# Shaping a helical minibinder against Perkinsus riboflavin kinase

The starting design is a 64-residue, three-helix minibinder lying against loops and a short helix of riboflavin kinase from Perkinsus.

Target sequence: MNPAKESITRVLHLLEPPARLTGIVASGCGRGSKLLGYPTANITSDSPAVAQFLEAAETGVYLGFAQVRYAKECSASKGDREVHPTALSVGVNPSFNDVKEKLVEAYIMHQFTSDFYGTELRLLVLGRFRPELPFESIEQLKAEMKIDCDFTMHELSTERLKAFRDDALFQATSTASATPSNM

Starting binder: MSTLEQSFEEYKKVQKKNGKKPMTYEEYETFMNKQVKELSGGEEVSEEERDELIETVFHILYEK

Co-folded model of the target and the binder:
Amino acid sequence: MNPAKESITRVLHLLEPPARLTGIVASGCGRGSKLLGYPTANITSDSPAVAQFLEAAETGVYLGFAQVRYAKECSASKGDREVHPTALSVGVNPSFNDVKEKLVEAYIMHQFTSDFYGTELRLLVLGRFRPELPFESIEQLKAEMKIDCDFTMHELSTERLKAFRDDALFQATSTASATPSNM
Amino acid sequence: MSTLEQSFEEYKKVQKKNGKKPMTYEEYETFMNKQVKELSGGEEVSEEERDELIETVFHILYEK
């Protein structure tokens, strides 16, 4: 049957507690390449938090927030350094040679001007809203991923969830070097 | 056997399991080449990258 056509229902189920992940962005090989309109960031499973999350997590599509932690001296823009809505695919990368590994592939909803491969990514995973499903074509996959991104941005704009953009996970690199001008 | 030929053999098993008639190899090759091109954004890729893309497409379309 064609479950991607009529039966894909997006219902957000929140994680309790949210997953707080950090990892190094690796080059991805997957469906979330730059052709889908947003850059993708694969987080390496060598991170203990990522490994722990993947051990327990159901495959599927999740939503949350992500921040790329550019080095202070990098010329990345203010926007590139901000926290952005993010859809996340949790799945198993295919291999015909019998090695399969779970992967977190983050679709960060921002048009980056600076390369972020090899940088630290902070990722707050708030909930899961659909299972991983087969599709009839890559064109269909791209269409469904657009809907995933729209759903993600809508849910994360709600009063309840938008506050997670300010989670302590994203504040850990705010240093004393920030100047409190009203002092 | 090539990665594409290997994927076709697995594809036939999936279709049989689901009670579906498989494409011919020529039809499958045409279909998969289109999917690989769509996934890569039409960019030129090495033979190794192409094989990885074929595996990825197969996973997306025929595995859960």

The binder's first and third helices meet target Phe96, while its second and third gather around target Ile138. All structures and outcomes here are computed, and none has been checked by experiment. Each candidate makes substitutions in the running best and is compared with it.

## Glu43Asn and His59Trp

Binder Glu43 forms a salt bridge with target Lys34, while His59 rests on target Pro94 and hydrogen-bonds to the Val92 backbone. Are these substitutions likely to reinforce the interaction?

No, they likely undermine it. Trp59 keeps Pro94, but both polar contacts disappear, and either loss could be responsible.

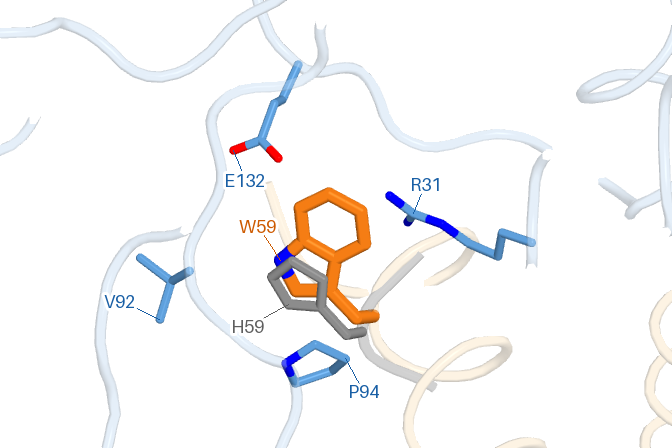
His59Trp near target Val92 and Pro94, with the old side chain gray, the new one orange and target residues blue. These views use one predicted model apiece and draw its polar contacts as dashes; the text follows the consensus of the predictions, so the two can differ.

## Glu63Lys

Binder Glu63 only grazes target Lys100. Does reversing its charge make a better or a worse binder?

Neither; predicted binding stays comparable. Lys63 finds no lasting partner, suggesting a peripheral position.

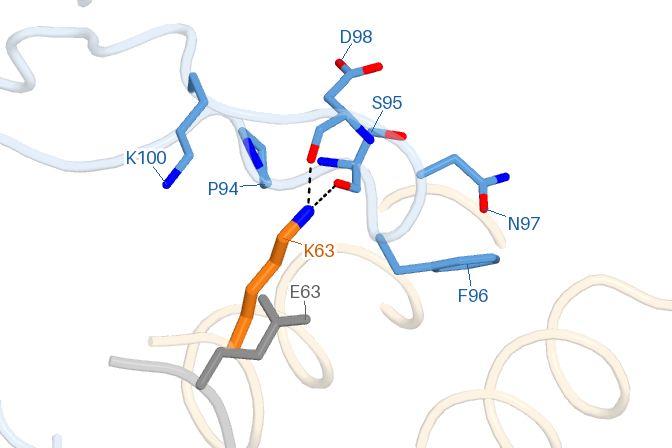
Glu63Lys near target Asp98 and Lys100.

## Gln6Arg and Glu10Arg

In the first helix, Gln6 brushes target Phe96 and Glu10 has no steady contact. What happens with arginine at both?

Predicted binding improves, and this becomes the running best. The pose shifts and His59 loses its bond to target Val92. Neither arginine touches the target consistently, so their contacts do not explain the gain.

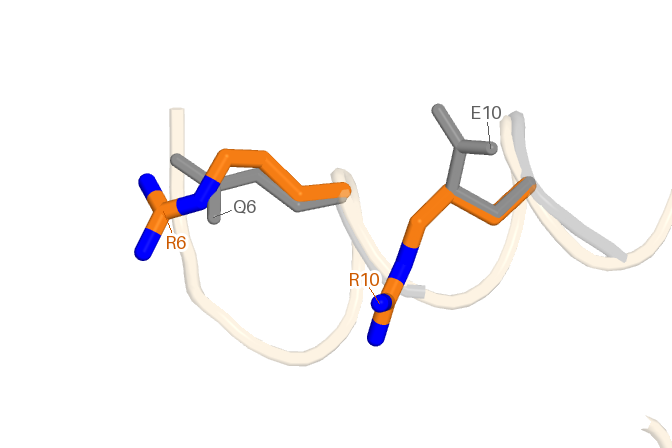
Gln6Arg and Glu10Arg, with the old binder laid onto the new pose and no target residue near enough to draw.

## Gln35Leu, His59Phe and Lys64Met

Binder Gln35 lies against target Ser137 and hydrogen-bonds to the Ile138 backbone. His59 meets target Pro94, and Lys64 bonds to the target Leu133 backbone. Does predicted binding rise with these substitutions?

No, it falls sharply, and no reliable pose emerges. The nonpolar replacements cannot make those side-chain hydrogen bonds, a plausible cause.

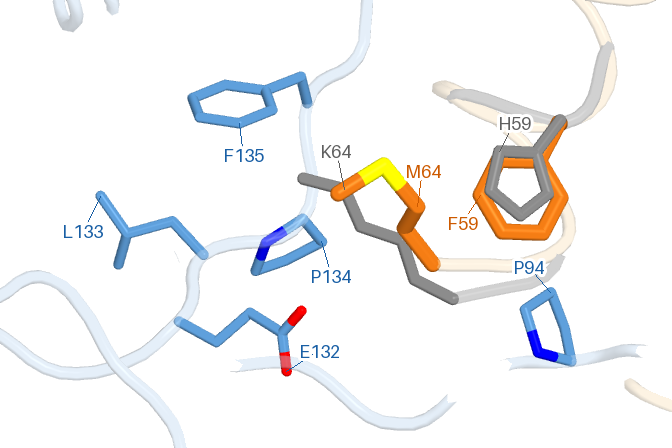
Lys64Met and His59Phe laid onto the earlier pose, near target Pro94 and Leu133.

## Gln35Met and Lys64Val

Here the same bonds to the target's Ile138 and Leu133 backbones are in play, while His59 stays. Is the interaction likely to be reinforced?

No, it is likely badly undermined, again without a convincing pose. Changing positions 35 and 64 is enough, though we cannot separate their effects.

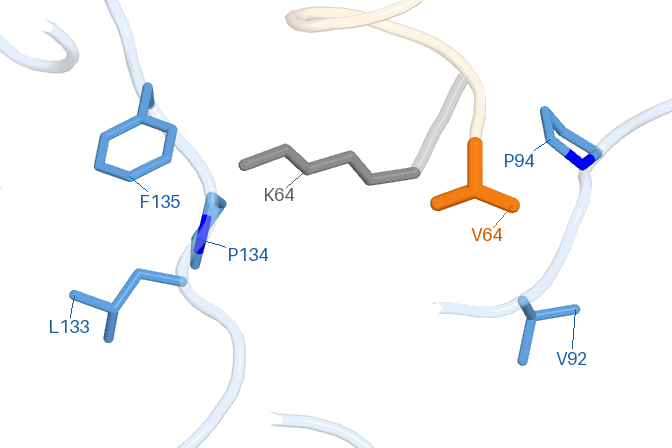
Lys64Val laid onto the earlier pose, near target Leu133 and Phe135.

## Leu39Lys, Leu53Phe and Glu55Lys

Binder Leu39 sits against target Gly32, Leu35 and Ile138; Leu53 and Glu55 currently lack steady partners. Is this candidate better or worse?

It is predicted to be much worse. In a shifted pose, Phe53 reaches target Gly32 and Lys55 reaches Phe96, but binder Leu61 leaves target Phe135. Lys39 puts a charge beside the target's nonpolar Leu35 and Ile138, which may be costly.

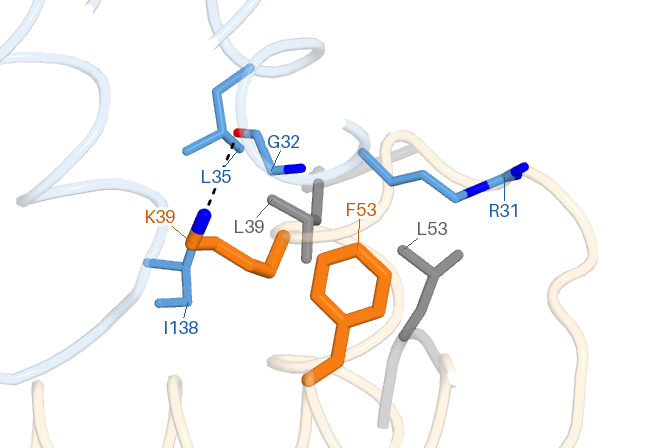
Leu39Lys and Leu53Phe near target Gly32, Leu35 and Ile138.

## Phe31Tyr, Leu39Ile and Glu52Lys

Binder Phe31 skims target Glu136, Leu39 contacts target Gly32, Leu35 and Ile138, and Glu52 grazes target Arg31. What happens if we change all three?

Predicted binding weakens. Tyr31 gains a hydrogen bond to the target Glu136 backbone, but Ile39 loses Gly32 and Lys52 has no stable partner. Isoleucine's branching close to the backbone may fit less well.

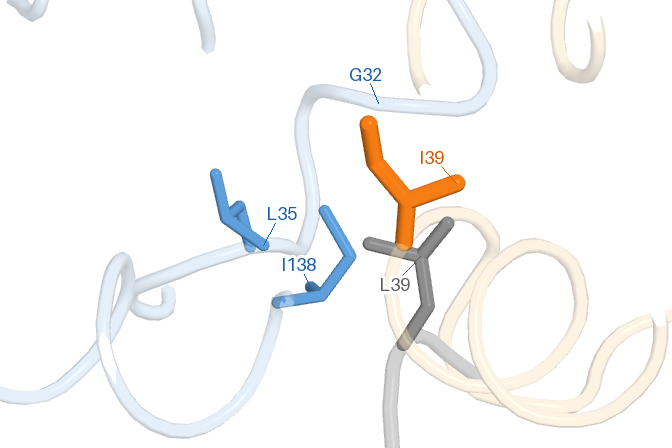
Leu39Ile near target Gly32, Leu35 and Ile138.

## Lys64Arg

The binder's terminal lysine hydrogen-bonds to the target Leu133 backbone. Does predicted binding rise with arginine?

No, it stays flat. Arg64 keeps the bond, adds a salt bridge to target Glu132 and touches Phe135. At a chain end, the cost of ordering a flexible residue may offset such gains.

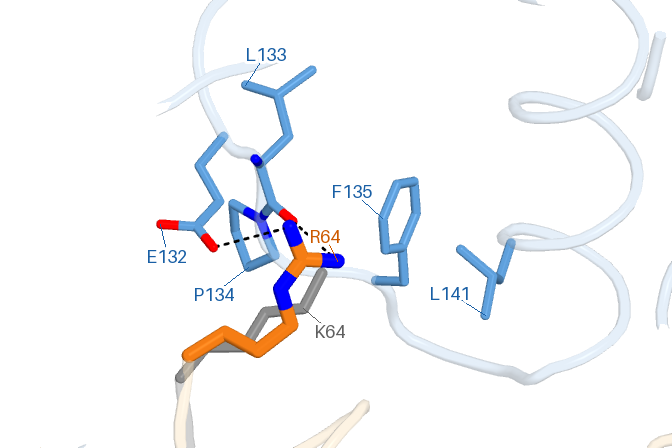
Lys64Arg near target Glu132, Leu133 and Phe135.

## Glu38Tyr, Leu53Asn and His59Met

Binder Glu38 touches target Ile138 and pairs with Lys142. Leu53 has no regular partner, and His59 rests on target Pro94. Are these substitutions likely to reinforce the interaction?

No, they likely undermine it. Tyr38 lies along target Ile138, Glu139 and Lys142, Asn53 bonds to target Lys34, and Met59 leaves Pro94. The lost salt bridge is a reasonable suspect.

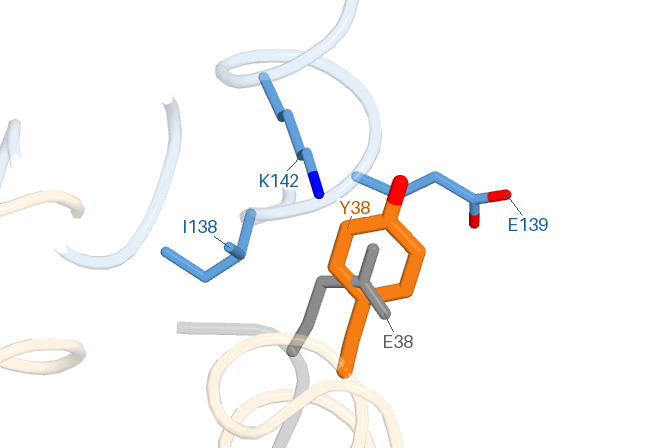
Glu38Tyr near target Ile138, Glu139 and Lys142.

## Leu39Tyr

Binder Leu39 nestles against target Gly32, Leu35 and Ile138. Does tyrosine make a better or a worse binder?

Neither, by prediction. The ring keeps Leu35 and Ile138, so there seems to be room for it. Binder Glu43 regains its bridge to target Lys34, while Glu38 stops packing against target Lys142.

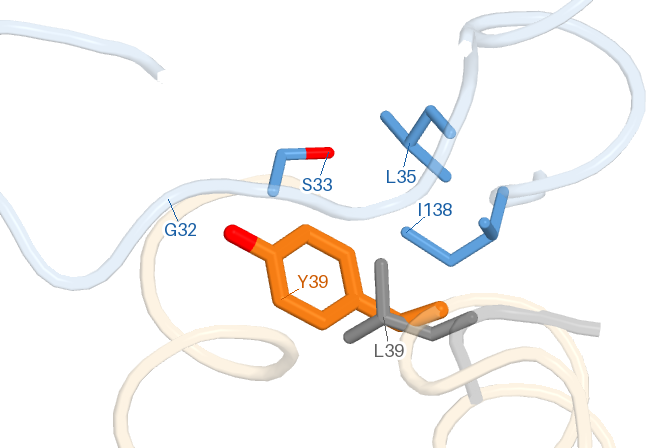
Leu39Tyr near target Gly32, Leu35 and Ile138.

## Phe31Glu and Glu43Leu

Binder Phe31 lightly touches target Glu136, and Glu43 has no steady contact in the running best. What do these substitutions do to binding?

It is predicted to get much weaker. The pose moves, and neither new residue engages the target. Phe31 may support the binder's own fold, or Glu31 may be repelled by target Glu136.

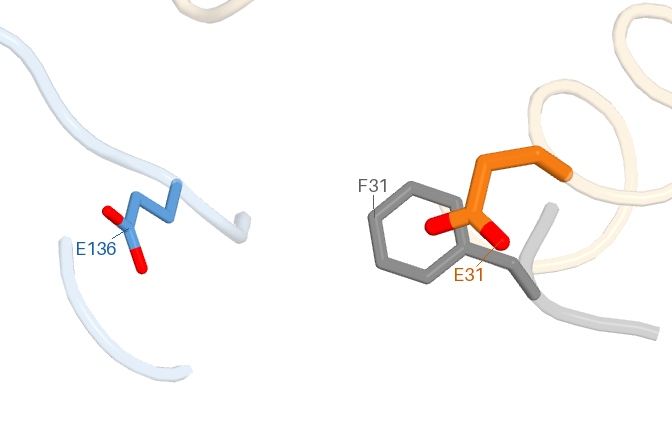
Phe31Glu near target Glu136.

## Glu52Lys

Binder Glu52 makes only glancing contact with target Arg31. Does predicted binding rise with this substitution alone?

No, it stays flat, and the contact disappears. This points to Phe31Tyr or Leu39Ile as the trouble in the earlier candidate containing it.

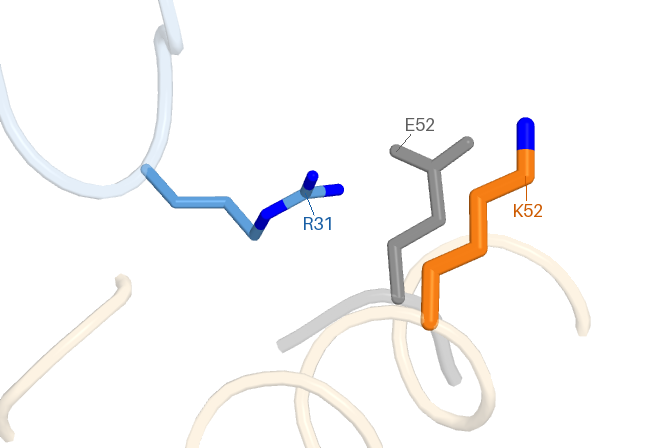
Glu52Lys near target Arg31.

## His59Ser and Lys64Glu

Binder His59 leans on target Pro94, and Lys64 bonds to the target Leu133 backbone. Is this pair likely to reinforce the interaction?

No, it likely leaves it as is. Both contacts go, and Glu64 merely brushes Pro94. They appear dispensable, which turns suspicion toward the Gln35 substitutions in the candidates that lost their pose.

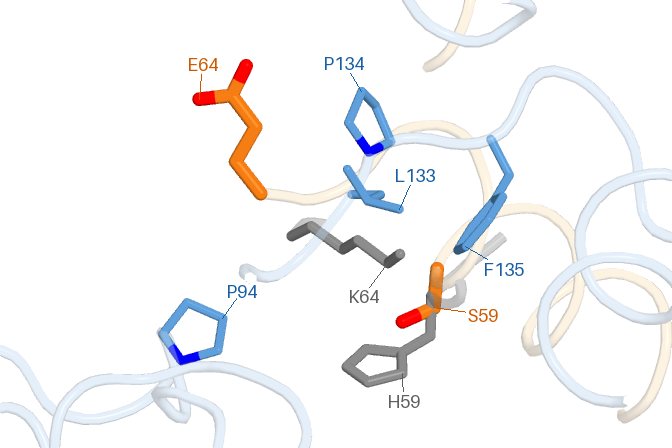
Lys64Glu and His59Ser near target Pro94 and Leu133.

## Gln35Lys, Arg50Lys and Thr56Leu

Of these binder residues, only Gln35 steadily engages the target, at Ser137 and the Ile138 backbone. Is the candidate better or worse?

It is predicted to be far worse, with no dependable pose. Glutamine may accept a hydrogen bond from a backbone NH at the start of the target helix, something lysine, leucine and methionine are ill suited to do.

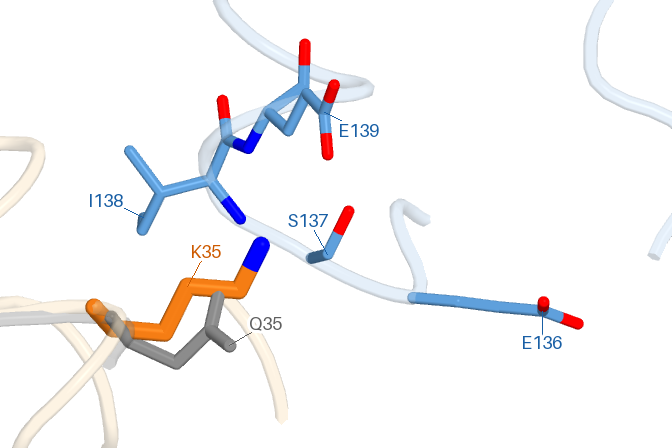
Gln35Lys laid onto the earlier pose, near target Ser137 and Ile138.

## Leu39Tyr, Glu55Ile and Lys64Arg

Binder Leu39 touches target Gly32, Leu35 and Ile138, Glu55 has no lasting partner, and Lys64 bonds to target Leu133. What happens when we combine these substitutions?

Predicted binding improves, giving a new running best. The pose shifts: Tyr39 also reaches target Leu141, Ile55 covers target Pro94, Ser95 and Phe96, and Arg64 pairs with target Glu132. Binder Arg6, Ser7 and Arg10 close around target Phe96 too.

Tyr39 and Arg64 were each neutral alone, so nonpolar packing by Ile55 is an attractive explanation, but the substitutions may work together.

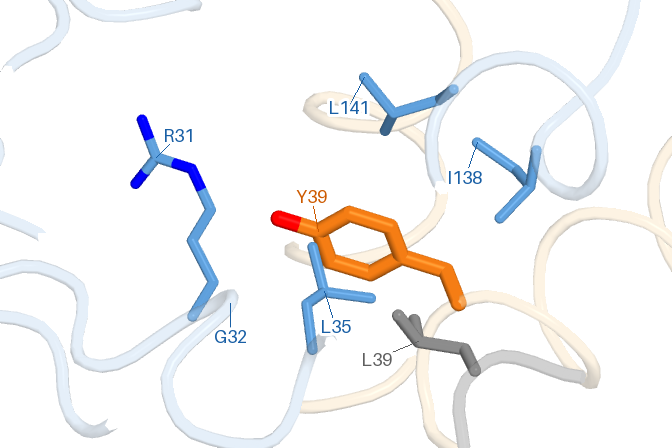
Leu39Tyr near target Leu35, Ile138 and Leu141.

## Phe31Leu and Val57Ile

Binder Phe31 grazes target Glu136, and Val57 presses on target Ile138. Does predicted binding rise with these conservative substitutions?

No, it falls steeply. Ile57 keeps Ile138, Leu31 has no steady contact, and Tyr39 loses target Leu141. The extra methyl at 57 may crowd the site, or the binder may need the ring at 31.

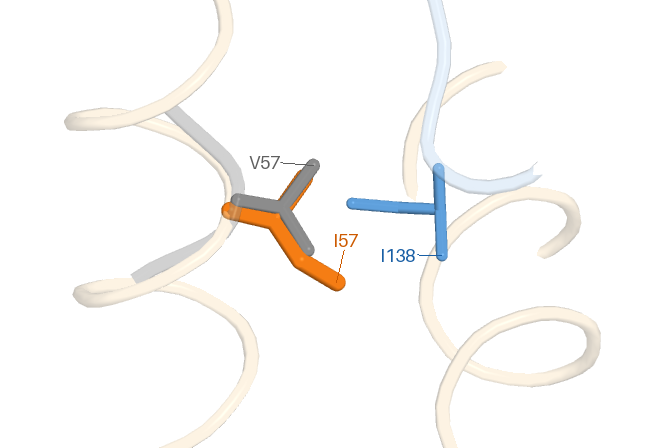
Val57Ile near target Ile138.

## Ser7Ala, Glu38Arg and Glu52Trp

Binder Ser7 touches target Phe96, while Glu38 and Glu52 now form salt bridges with target Lys142 and Arg31, respectively. Is this candidate likely to reinforce the interaction?

No, it likely undermines it severely, leaving no trustworthy pose. Both acidic partners are gone, and Arg38 would face a like charge, though no single substitution can be blamed.

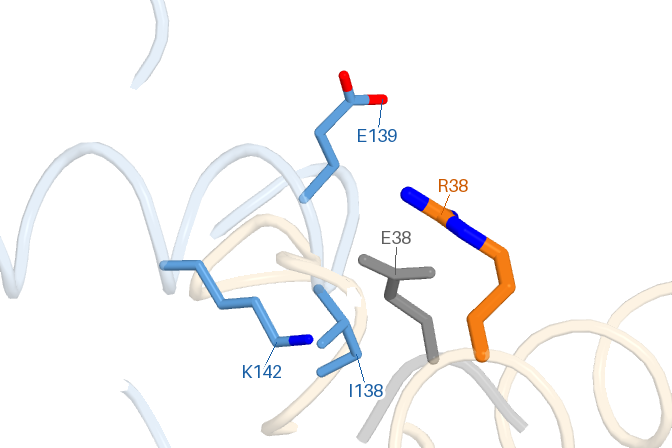
Glu38Arg laid onto the earlier pose, near target Glu139 and Lys142.

## Phe58His

Binder Phe58 lies against target Phe96. Does histidine make a better or a worse binder?

A better one, by prediction, and it becomes the running best. His58 still meets Phe96, so the contacts leave the gain unexplained. A smaller, more polar ring may suit a spot near Ile55 and the arginines.

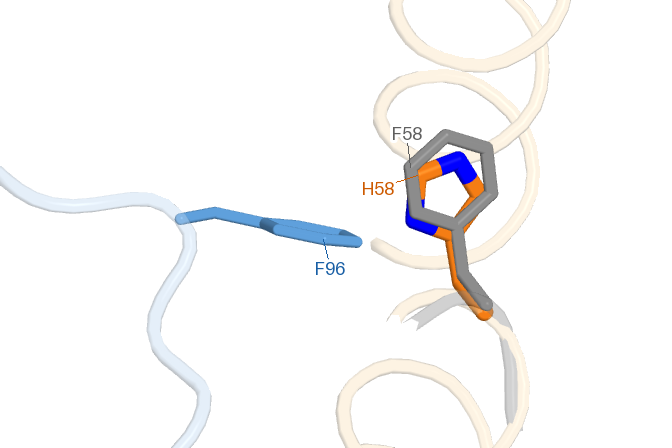
Phe58His near target Phe96.

## What this target wants from a binder

The best design overall carries Gln6Arg, Glu10Arg, Leu39Tyr, Glu55Ile, Phe58His and Lys64Arg. It has a confidently modelled interface and is predicted to bind far better than the start.

Final binder: MSTLERSFERYKKVQKKNGKKPMTYEEYETFMNKQVKEYSGGEEVSEEERDELIITVHHILYER

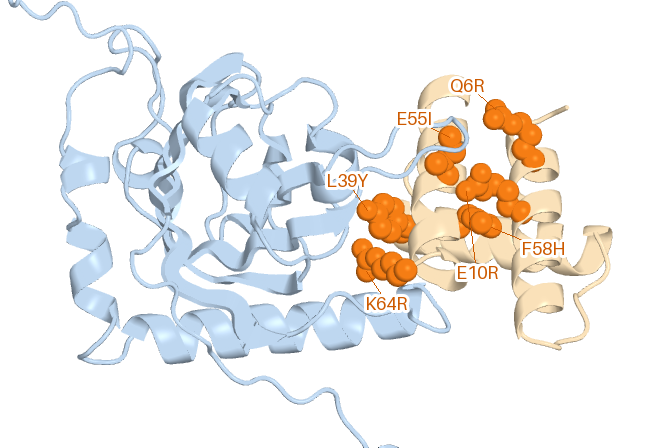
The final complex, with the target pale blue, the binder pale orange and side chains that differ from the start as orange spheres.

The predictions favor enclosing two nonpolar patches. Around target Phe96, they favor arginines at binder positions 6 and 10, with Ser7, nonpolar Ile55 and the compact ring of His58. Around target Ile138 and Leu141, they favor leucine or tyrosine at 39, with Val57 and Ile60, and Leu61 alongside.

They also favor keeping binder Gln35 for its bond to the target backbone, an acid at 38 facing target Lys142, and phenylalanine at 31. Every candidate altering one of these fares worse, though always with other substitutions present. Positions 59, 63 and 64 tolerate some polar replacements.

The predictions argue against burying a charge at 39, adding bulk at 57 and trading polar anchors for nonpolar side chains, and they give little reason to pursue extra contacts for their own sake.